# Reading a nanobody's interface with a phage protein, mutation by mutation

The target is a phage protein, or possibly one domain of it: MSIFEQFRHYLATARLIDGFTVQMVTWIEQKGDGGKAQYMVFQPSGGTGRLDDLSADDNVQVILVSGQNDPQPVIQRAQEILDYVAAHPDDDCLNAVFNLGGMPTPIPTQENRYIIRLLFRCTS

The binder starts as this 116-residue nanobody: QLQLVESGGGLVQAGGSLRLSCTASGSLGDAGWFRQGPGKEREFVAYILRSGGRTYYADSVKGRFTISRDNAKNTLYLQMNSLKSEDTAVYYCAADRGGLLGRNVWGKGTRVTVSS

The predicted pose of the binder on its target:
């Protein structure tokens, strides 16, 4: 199980993925949802620098995508995830997990949704 | 803009093998394979970072599928072994567009049908 799949399981055990369409690697907006679905995407960190690939293999991004015109539930869940990680820095599978960068400002999209990107360092 | 063309799909019996290719009009960046089965949502299959040193697989295909890339040819590959009927889908090549949303450029897809 990859590190970002382990992190998904870590959050699932705490019921922090409930109410979200969970996706791996990339956000794919579903057809026919009327804009009501909200998404949680678990993405491995991509490298951008000369040595980022070594450290990036331990990083996981969690991308929360709101329902259209409805950012409050993802803002609240993002805070709950940050609080949970601060209180539970490990589990049976992860030796350490901690947040990098805190709570970002939500980013609006052309689809009238909001995006929150959380970054974590995970070791197993 | 970047264009992706998949090839190598077809009809194959369960237990068989198939190799998919995706040729890009330029540099791929981080890239992967996704699939959409009949009546299902498009789902993640395999992903490979631009360096080629790190690969990721969905649990349903791990141990059976292998993603690889040839950056000199701007080509992404998916070797599919021990195929099962549940692997029947349209397979899409995807490349990271960059930016904050993790959105992809997508190919048109290649159909894989696994018969029992």
């Amino acid at each position: 199980m990859s590190i970002f799949e382990q992190f998904r399981h870590y959050l699932a055990t705490a019921r922090l993925i409930d109410g979200f369409t969970v996706q791996m690697v990339t956000w794919i907006e579903q057809k026919g949802d009327g804009g009501k679905a909200q998404y949680m995407v678990f993405q491995p960190s991509g490298g951008t620098g000369r040595l980022d690939d070594l450290s990036a293999d331990d990083n996981v991004q969690v991308i929360l995508v709101s329902g259209q015109n409805d950012p409050q539930p993802v803002i609240q869940r993002a805070q709950e995830i940050l609080d949970y990680v601060a209180a539970h820095p490990d589990d049976d599978c992860l030796n350490a997990v901690f947040n990098l960068g805190g709570m970002p400002t939500p980013i609006p999209t052309q689809e009238n949704r909001y995006i929150i990107r959380l970054l974590f360092r995970c070791t197993s | 803009q970047l264009q992706l063309v998949e090839s190598g799909g077809g009809l194959v019996q369960a237990g068989g093998s198939l190799r998919l290719s995706c040729t890009a009009s330029g540099s791929l960046g981080d890239a992967g394979w996704f699939r959409q089965g009949p009546g299902k949502e498009r789902e993640f299959v395999a992903y490979i970072l631009r360096s080629g040193g790190r690969t990721y697989y969905a649990d349903s295909v791990k141990g059976r599928f292998t993603i690889s890339r040839d950056n000199a040819k701007n080509t992404l590959y998916l070797q599919m072994n021990s195929l099962k009927s549940e692997d029947t889908a349209v397979y899409y090549c995807a490349a990271d567009r960059g930016g904050l949303l993790g959105r992809n450029v997508w190919g048109k897809g290649t159909r894989v049908t696994v018969s029992s």

The site combines an exposed, largely hydrophobic stretch of the target, from Met24 to Ile28, with nearby Phe4 and Pro44. Charged target residues include Glu5, Asp57, Glu111 and Arg117. Numbering runs sequentially along each chain and follows no antibody scheme.

Nothing here is measured: structures and outcomes alike are a model's predictions. Each variant is compared with the parent sequence, meaning the best design so far.

## Y56L

What happens when binder Tyr56 becomes leucine? The variant ranks higher and becomes the parent sequence. Tyrosine lies against target Phe4 and Pro44, whereas leucine meets target Glu5 and Met24, where a smaller hydrophobic side chain may fit more easily. Binder Leu49 and Ser51 also gain contact with target Asp57, although binder Arg54 loses its salt bridge to that residue.

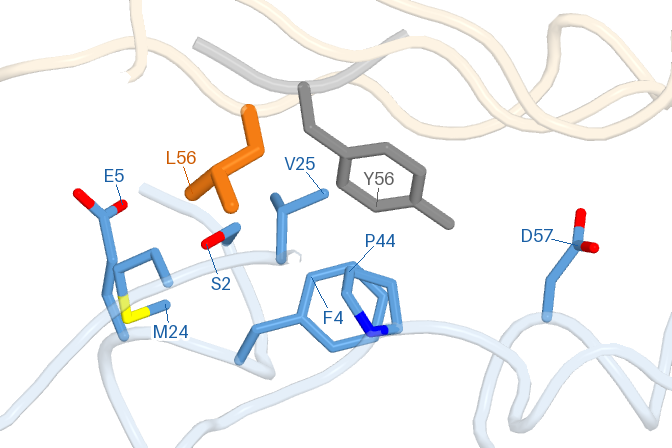
Y56L, with the old side chain gray, the new one orange and target residues, including Phe4, Glu5, Met24 and Pro44, blue. The close-ups each come from a single predicted structure, whose polar contacts are dashed; a bond that most other predictions lack is treated as absent in the text.

## G53S/G102E

How does the binder fare with serine for Gly53 and glutamate for Gly102? It ranks higher, and both mutations are carried forward. Ser53 turns a marginal contact with target Asp57 into a hydrogen bond. Glu102 finds no steady partner and loses the glycine's backbone hydrogen bond to target Thr26. Since the mutations arrive together, neither can take the credit alone.

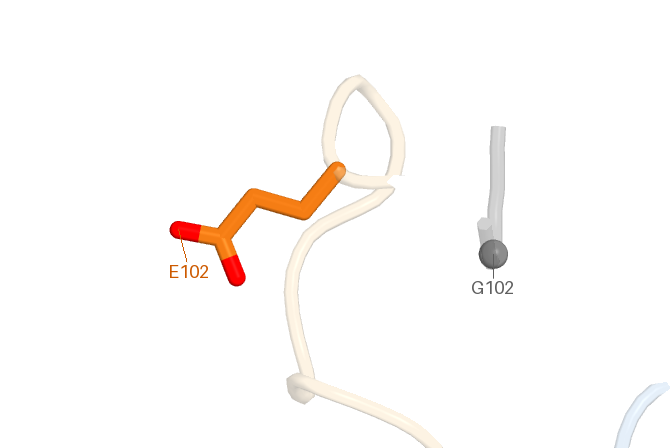
G102E, with the old binder laid onto the new pose and no target residue near enough to draw.

## G98L

What if leucine replaces binder Gly98? This variant ranks far lower, and the model cannot place it reliably on the target. The glycine has no steady target contact, so contacts do not explain the drop. The loop may need glycine's small size or backbone freedom.

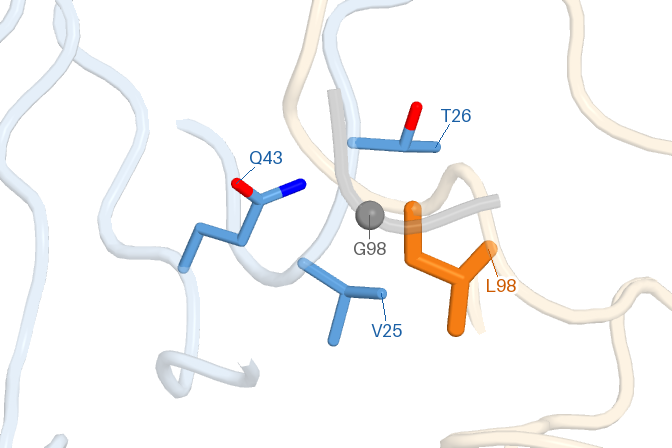
G98L laid onto the earlier pose, near target Val25, Thr26 and Gln43.

## L56Y

How does tyrosine compare with binder Leu56 now that Ser53 and Glu102 are present? It ranks far lower. The ring trades target Glu5 and Met24 for Phe4 and Pro44, and the pose shifts. Binder Ser51 loses its hydrogen bond to target Asp57, suggesting that position 56 influences how its neighbours sit.

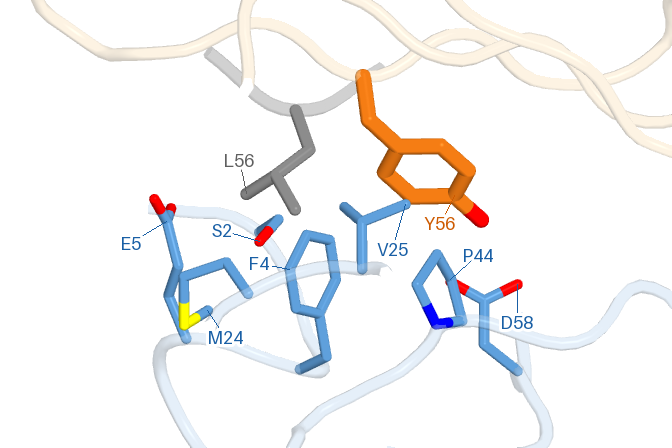
L56Y among target Phe4, Glu5, Met24 and Pro44.

## L56Y/R97N

What comes of pairing that tyrosine with asparagine in place of binder Arg97? The pair ranks much lower than the parent sequence. Tyr56 settles against target Ser2, Phe4 and Pro44, the binder shifts, and its Arg54 leaves target Ile3 and Phe4. Neither residue at position 97 has a steady target contact, and L56Y alone already causes a large drop.

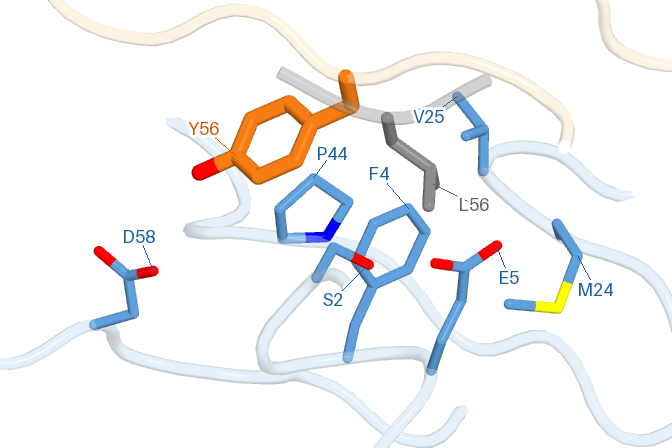
L56Y in the double variant, beside target Ser2, Phe4, Met24 and Pro44.

## R50W

What does tryptophan do in place of binder Arg50? The design ranks far lower, with no trustworthy pose. The arginine rests against target Leu51. A large, rigid ring may be harder to accommodate there than a flexible chain, even beside a hydrophobic partner.

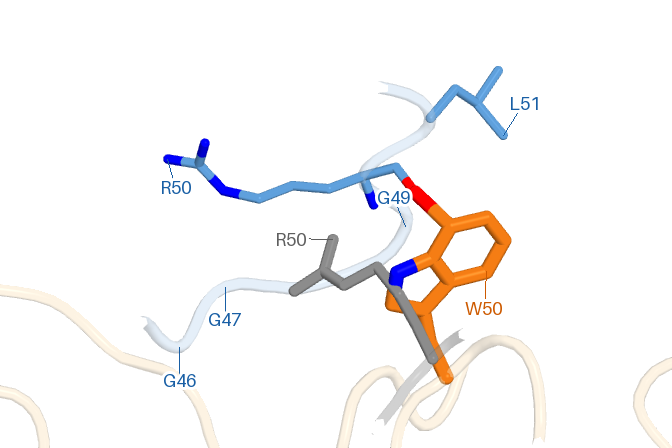
Binder R50W near target Gly49, Arg50 and Leu51.

## Y47V

Where does valine at binder Tyr47 leave the design? Far lower in the ranking, and without a dependable placement. The tyrosine spans target Val25 and Pro44. Valine is hydrophobic but probably too short to cover the same surface.

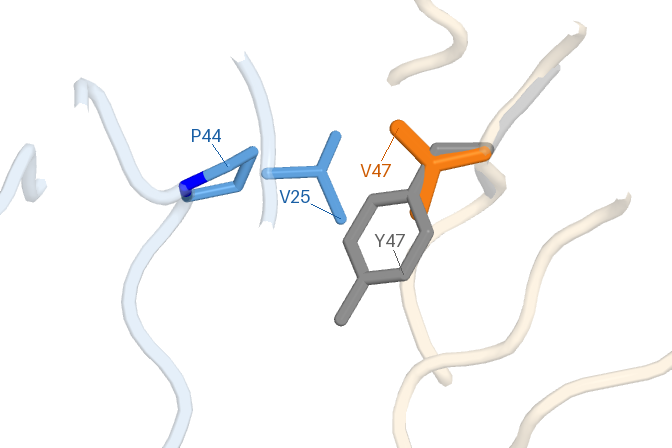
Y47V laid onto the earlier pose, with target Val25 and Pro44.

## R54L

How does leucine serve in place of binder Arg54? The variant ranks much lower. Arginine lies along target Ile3 and Phe4, hydrogen-bonds to the backbone of target Asp57 and forms a salt bridge with target Asp58. Leucine touches target Pro44 instead. This spot appears to suit a long carbon chain ending in a positive charge, and leucine has neither the reach nor the charge.

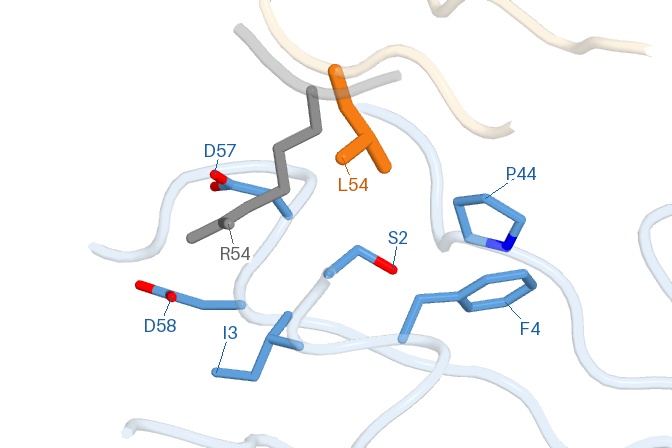
R54L among target Ile3, Phe4, Pro44, Asp57 and Asp58.

## R50Q

What if binder Arg50 becomes glutamine? The result ranks far lower, and its pose is uncertain. Glutamine is smaller than arginine, so bulk cannot explain both this result and R50W. Arginine's contact with target Leu51 may matter in this parent sequence.

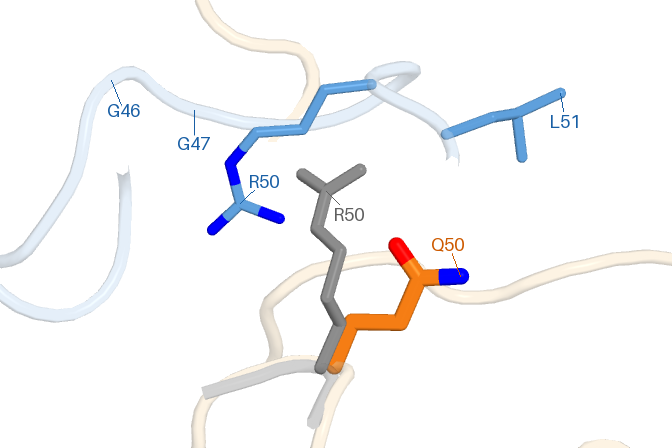
Binder R50Q near target Gly47, Arg50 and Leu51.

## L56Q/L100A

What follows when binder Leu56 becomes glutamine and Leu100 becomes alanine? The variant ranks far lower and yields no reliable complex. Leu56 sits against target Glu5 and Met24, while Leu100 only grazes target Arg117. A polar amide may suit Met24 poorly, but the two effects cannot be separated.

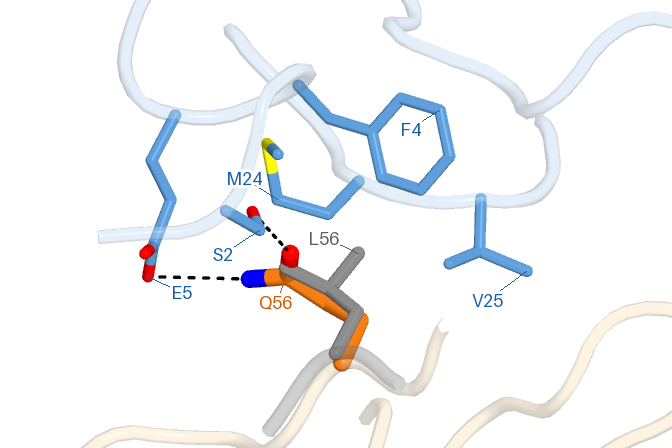
L56Q beside target Phe4, Glu5, Met24 and Val25.

## S51A

How does the design respond to alanine at binder Ser51? It ranks much lower, and the model is unsure where it sits. Alanine lacks the hydroxyl that lets a serine side chain donate a hydrogen bond. The size of the drop suggests that Ser51's bond to target Asp57 is important.

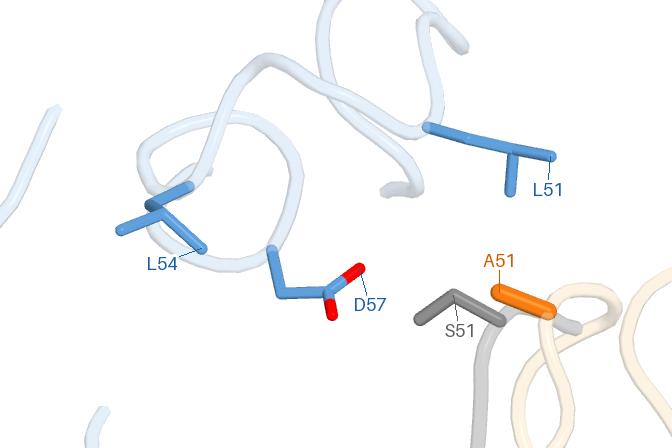
S51A with target Leu51, Leu54 and Asp57.

## L49Y

What is the effect of tyrosine at binder Leu49? A far lower rank, with no settled pose. Leucine fits against target Pro44 and Asp57. The longer, stiffer tyrosine may crowd that space and disturb the binder's neighbouring serines.

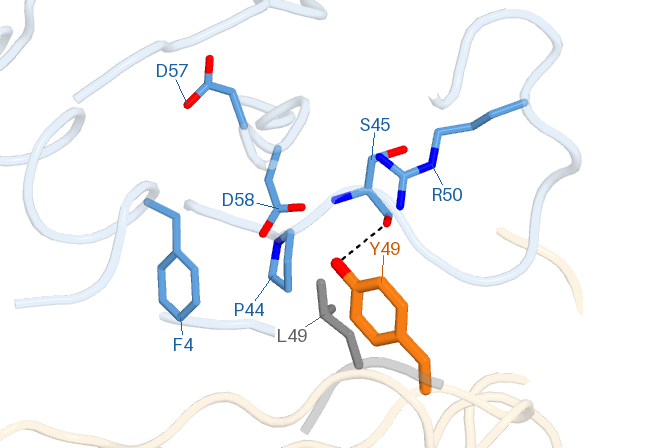
L49Y among target Phe4, Pro44, Ser45 and Asp57.

## D30S

What happens with serine in place of binder Asp30? This variant ranks far lower and cannot be positioned with confidence. The aspartate only brushes target Pro44 and Ser45, which hardly explains the result. It might instead help shape the binder's own loop.

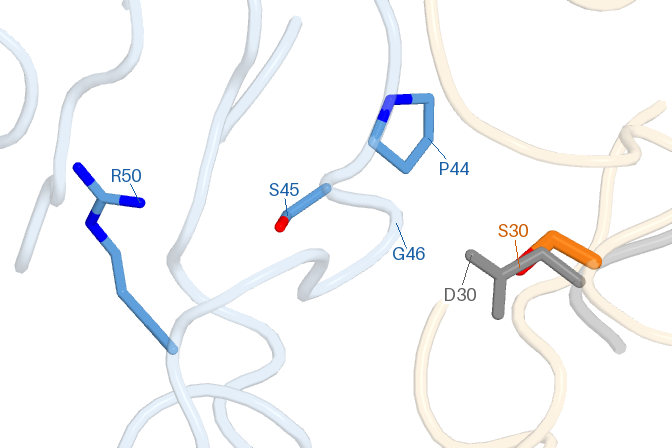
D30S near target Pro44, Ser45, Gly46 and Arg50.

## R54W

How does tryptophan compare with binder Arg54? It ranks much lower, leaving the pose in doubt. A ring could in principle cover target Ile3 and Phe4, but it cannot form a salt bridge with target Asp58. Together with R54L, this suggests that hydrophobic contact alone is not enough here.

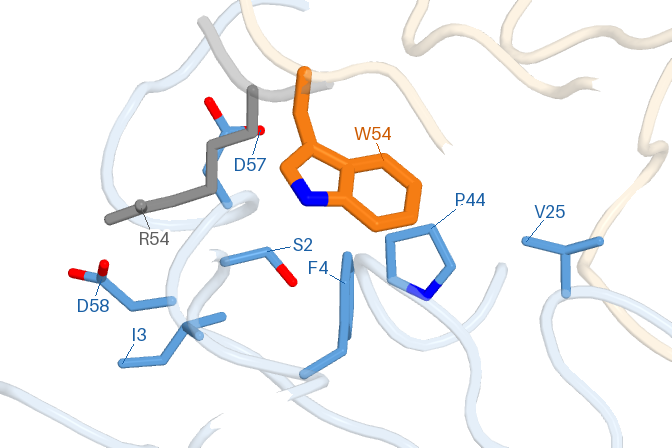
R54W beside target Ile3, Phe4, Asp57 and Asp58.

## L56I/N104P

What do isoleucine at binder Leu56 and proline at Asn104 do together? They rank lower than the parent sequence. Like tyrosine, isoleucine meets target Phe4 and Pro44 instead of Glu5 and Met24, so shape may matter as well as size. Proline gives up asparagine's hydrogen bond to target Thr26 and scarcely reaches it. Either mutation could be responsible.

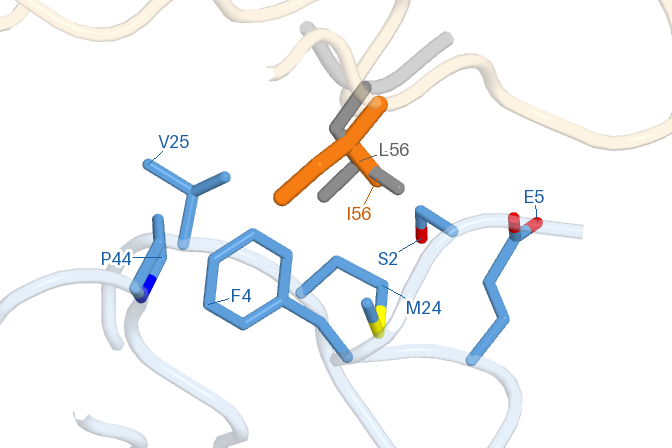
L56I among target Phe4, Glu5, Met24 and Pro44.

## N104M

What if binder Asn104 becomes methionine? The variant ranks far higher and is the new parent sequence. The hydrogen bond to target Thr26 gives way to packing against both Val25 and Thr26, whose methyl groups plausibly suit a flexible, nonpolar chain. Binder Glu102 also gains a backbone hydrogen bond to target Thr26 and contacts with target Ile63 and Arg117. Part of the benefit may therefore come from a better-seated loop.

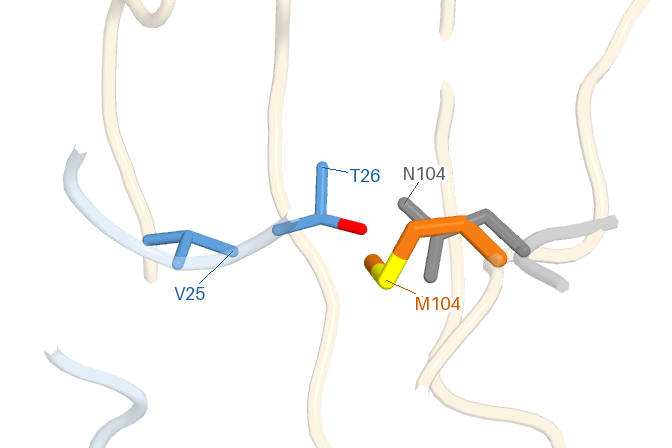
N104M with target Val25 and Thr26.

## R50D

How does aspartate fare at binder Arg50? It ranks about the same, and the parent sequence is kept. Arginine now only skims target Gly49 and Arg50, and aspartate has no steady contact. Binder Glu102 loses its backbone bond to target Thr26 without evident cost. Position 50 may matter less with Met104 present, though both the background and the replacement differ from R50W and R50Q.

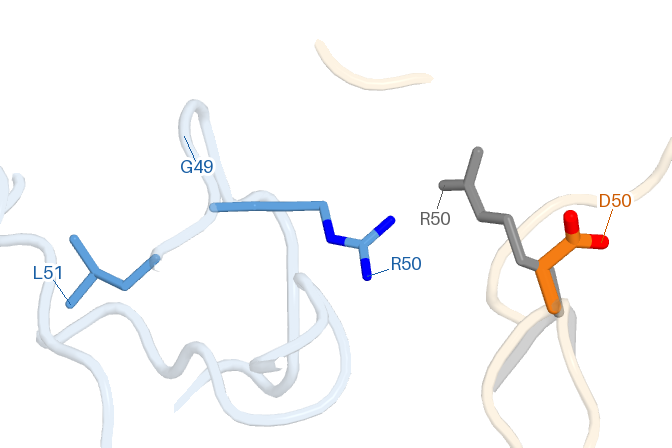
Binder R50D near target Gly49, Arg50 and Leu51.

## L56Y with Met104 in place

What does tyrosine at binder position 56 do in this parent sequence? The design ranks lower, so leucine stays. The ring again leaves target Glu5 and Met24 for Ser2, Phe4 and Pro44. Binder Arg54 loses its packing against target Ile3 and Phe4, which suggests that the two side chains compete for that surface.

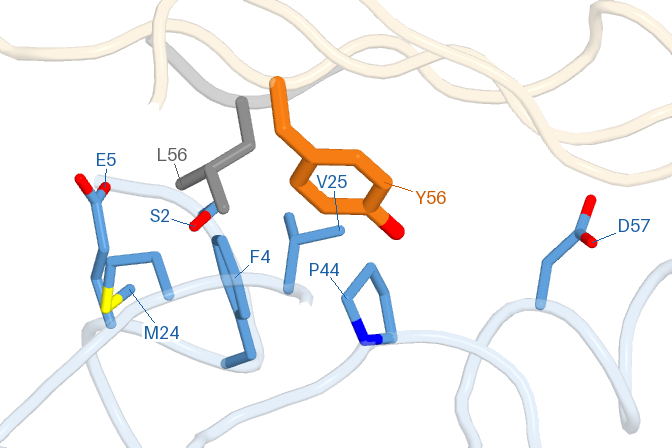
L56Y beside target Ser2, Phe4, Glu5, Met24 and Pro44.

## L100E

What happens when glutamate replaces binder Leu100? The ranking is essentially unchanged, and the mutation is not carried forward. Leucine touches target Ile107 and makes a backbone hydrogen bond to target Arg117. Glutamate keeps neither, so these contacts appear to contribute little.

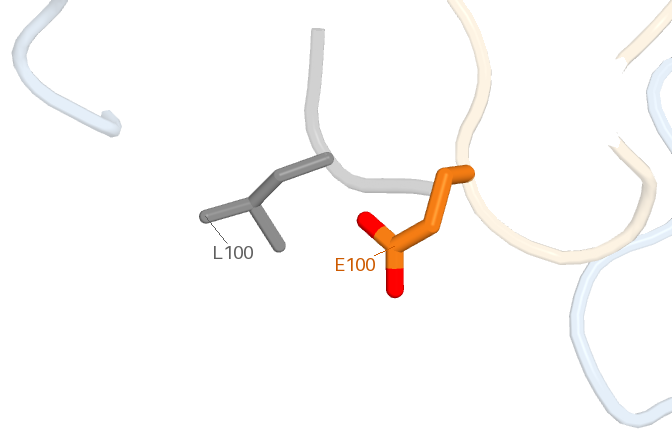
L100E, with the old binder laid onto the new pose and no target residue close enough to show.

## The resulting design

The best design overall carries G53S/Y56L/G102E/N104M and ranks far higher than the start, with a confidently predicted interface. Its sequence is: QLQLVESGGGLVQAGGSLRLSCTASGSLGDAGWFRQGPGKEREFVAYILRSGSRTLYADSVKGRFTISRDNAKNTLYLQMNSLKSEDTAVYYCAADRGGLLERMVWGKGTRVTVSS

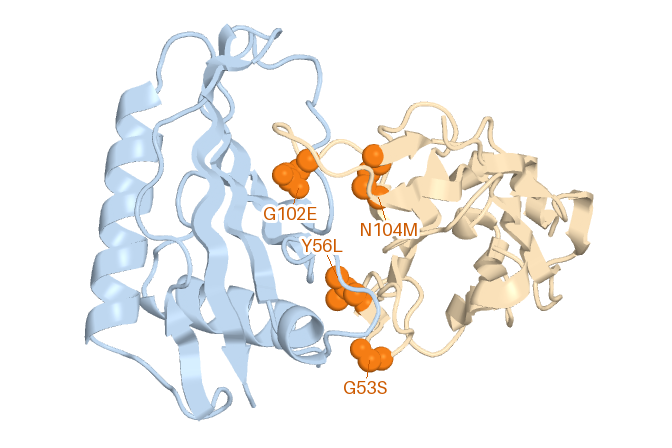
The whole final complex, with the target pale blue, the binder pale orange and side chains that differ from the start as orange spheres.

## What this target wants from a binder

The predictions favor hydrophobic cover over target Met24, Val25, Thr26, Ile28 and Pro44. The binder's aromatic Phe34, Phe44, Tyr47 and Trp106 supply much of it, though only Tyr47 is tested by mutation. Leucine is preferred at binder positions 49 and 56, and methionine at 104 gives the largest step up.

Around target Asp57 and Asp58, the model favors hydrogen-bond donors and a positive charge: a small hydroxyl at binder position 51 and arginine at 54. Binder Ser53 joins this network and binder Glu102 ends up in a salt bridge with target Arg117, but those two mutations are supported only as a pair.

The predictions argue against tyrosine at binder positions 49 and 56, shortening Tyr47, removing the Ser51 hydroxyl and making Arg54 hydrophobic. They also favor keeping binder Asp30 and Gly98, although these make little or no contact. Once Met104 is present, binder positions 50 and 100 each tolerate an acidic residue without gaining from it, but the earlier drops at position 50 warn against assuming that such tolerance carries over to another parent sequence.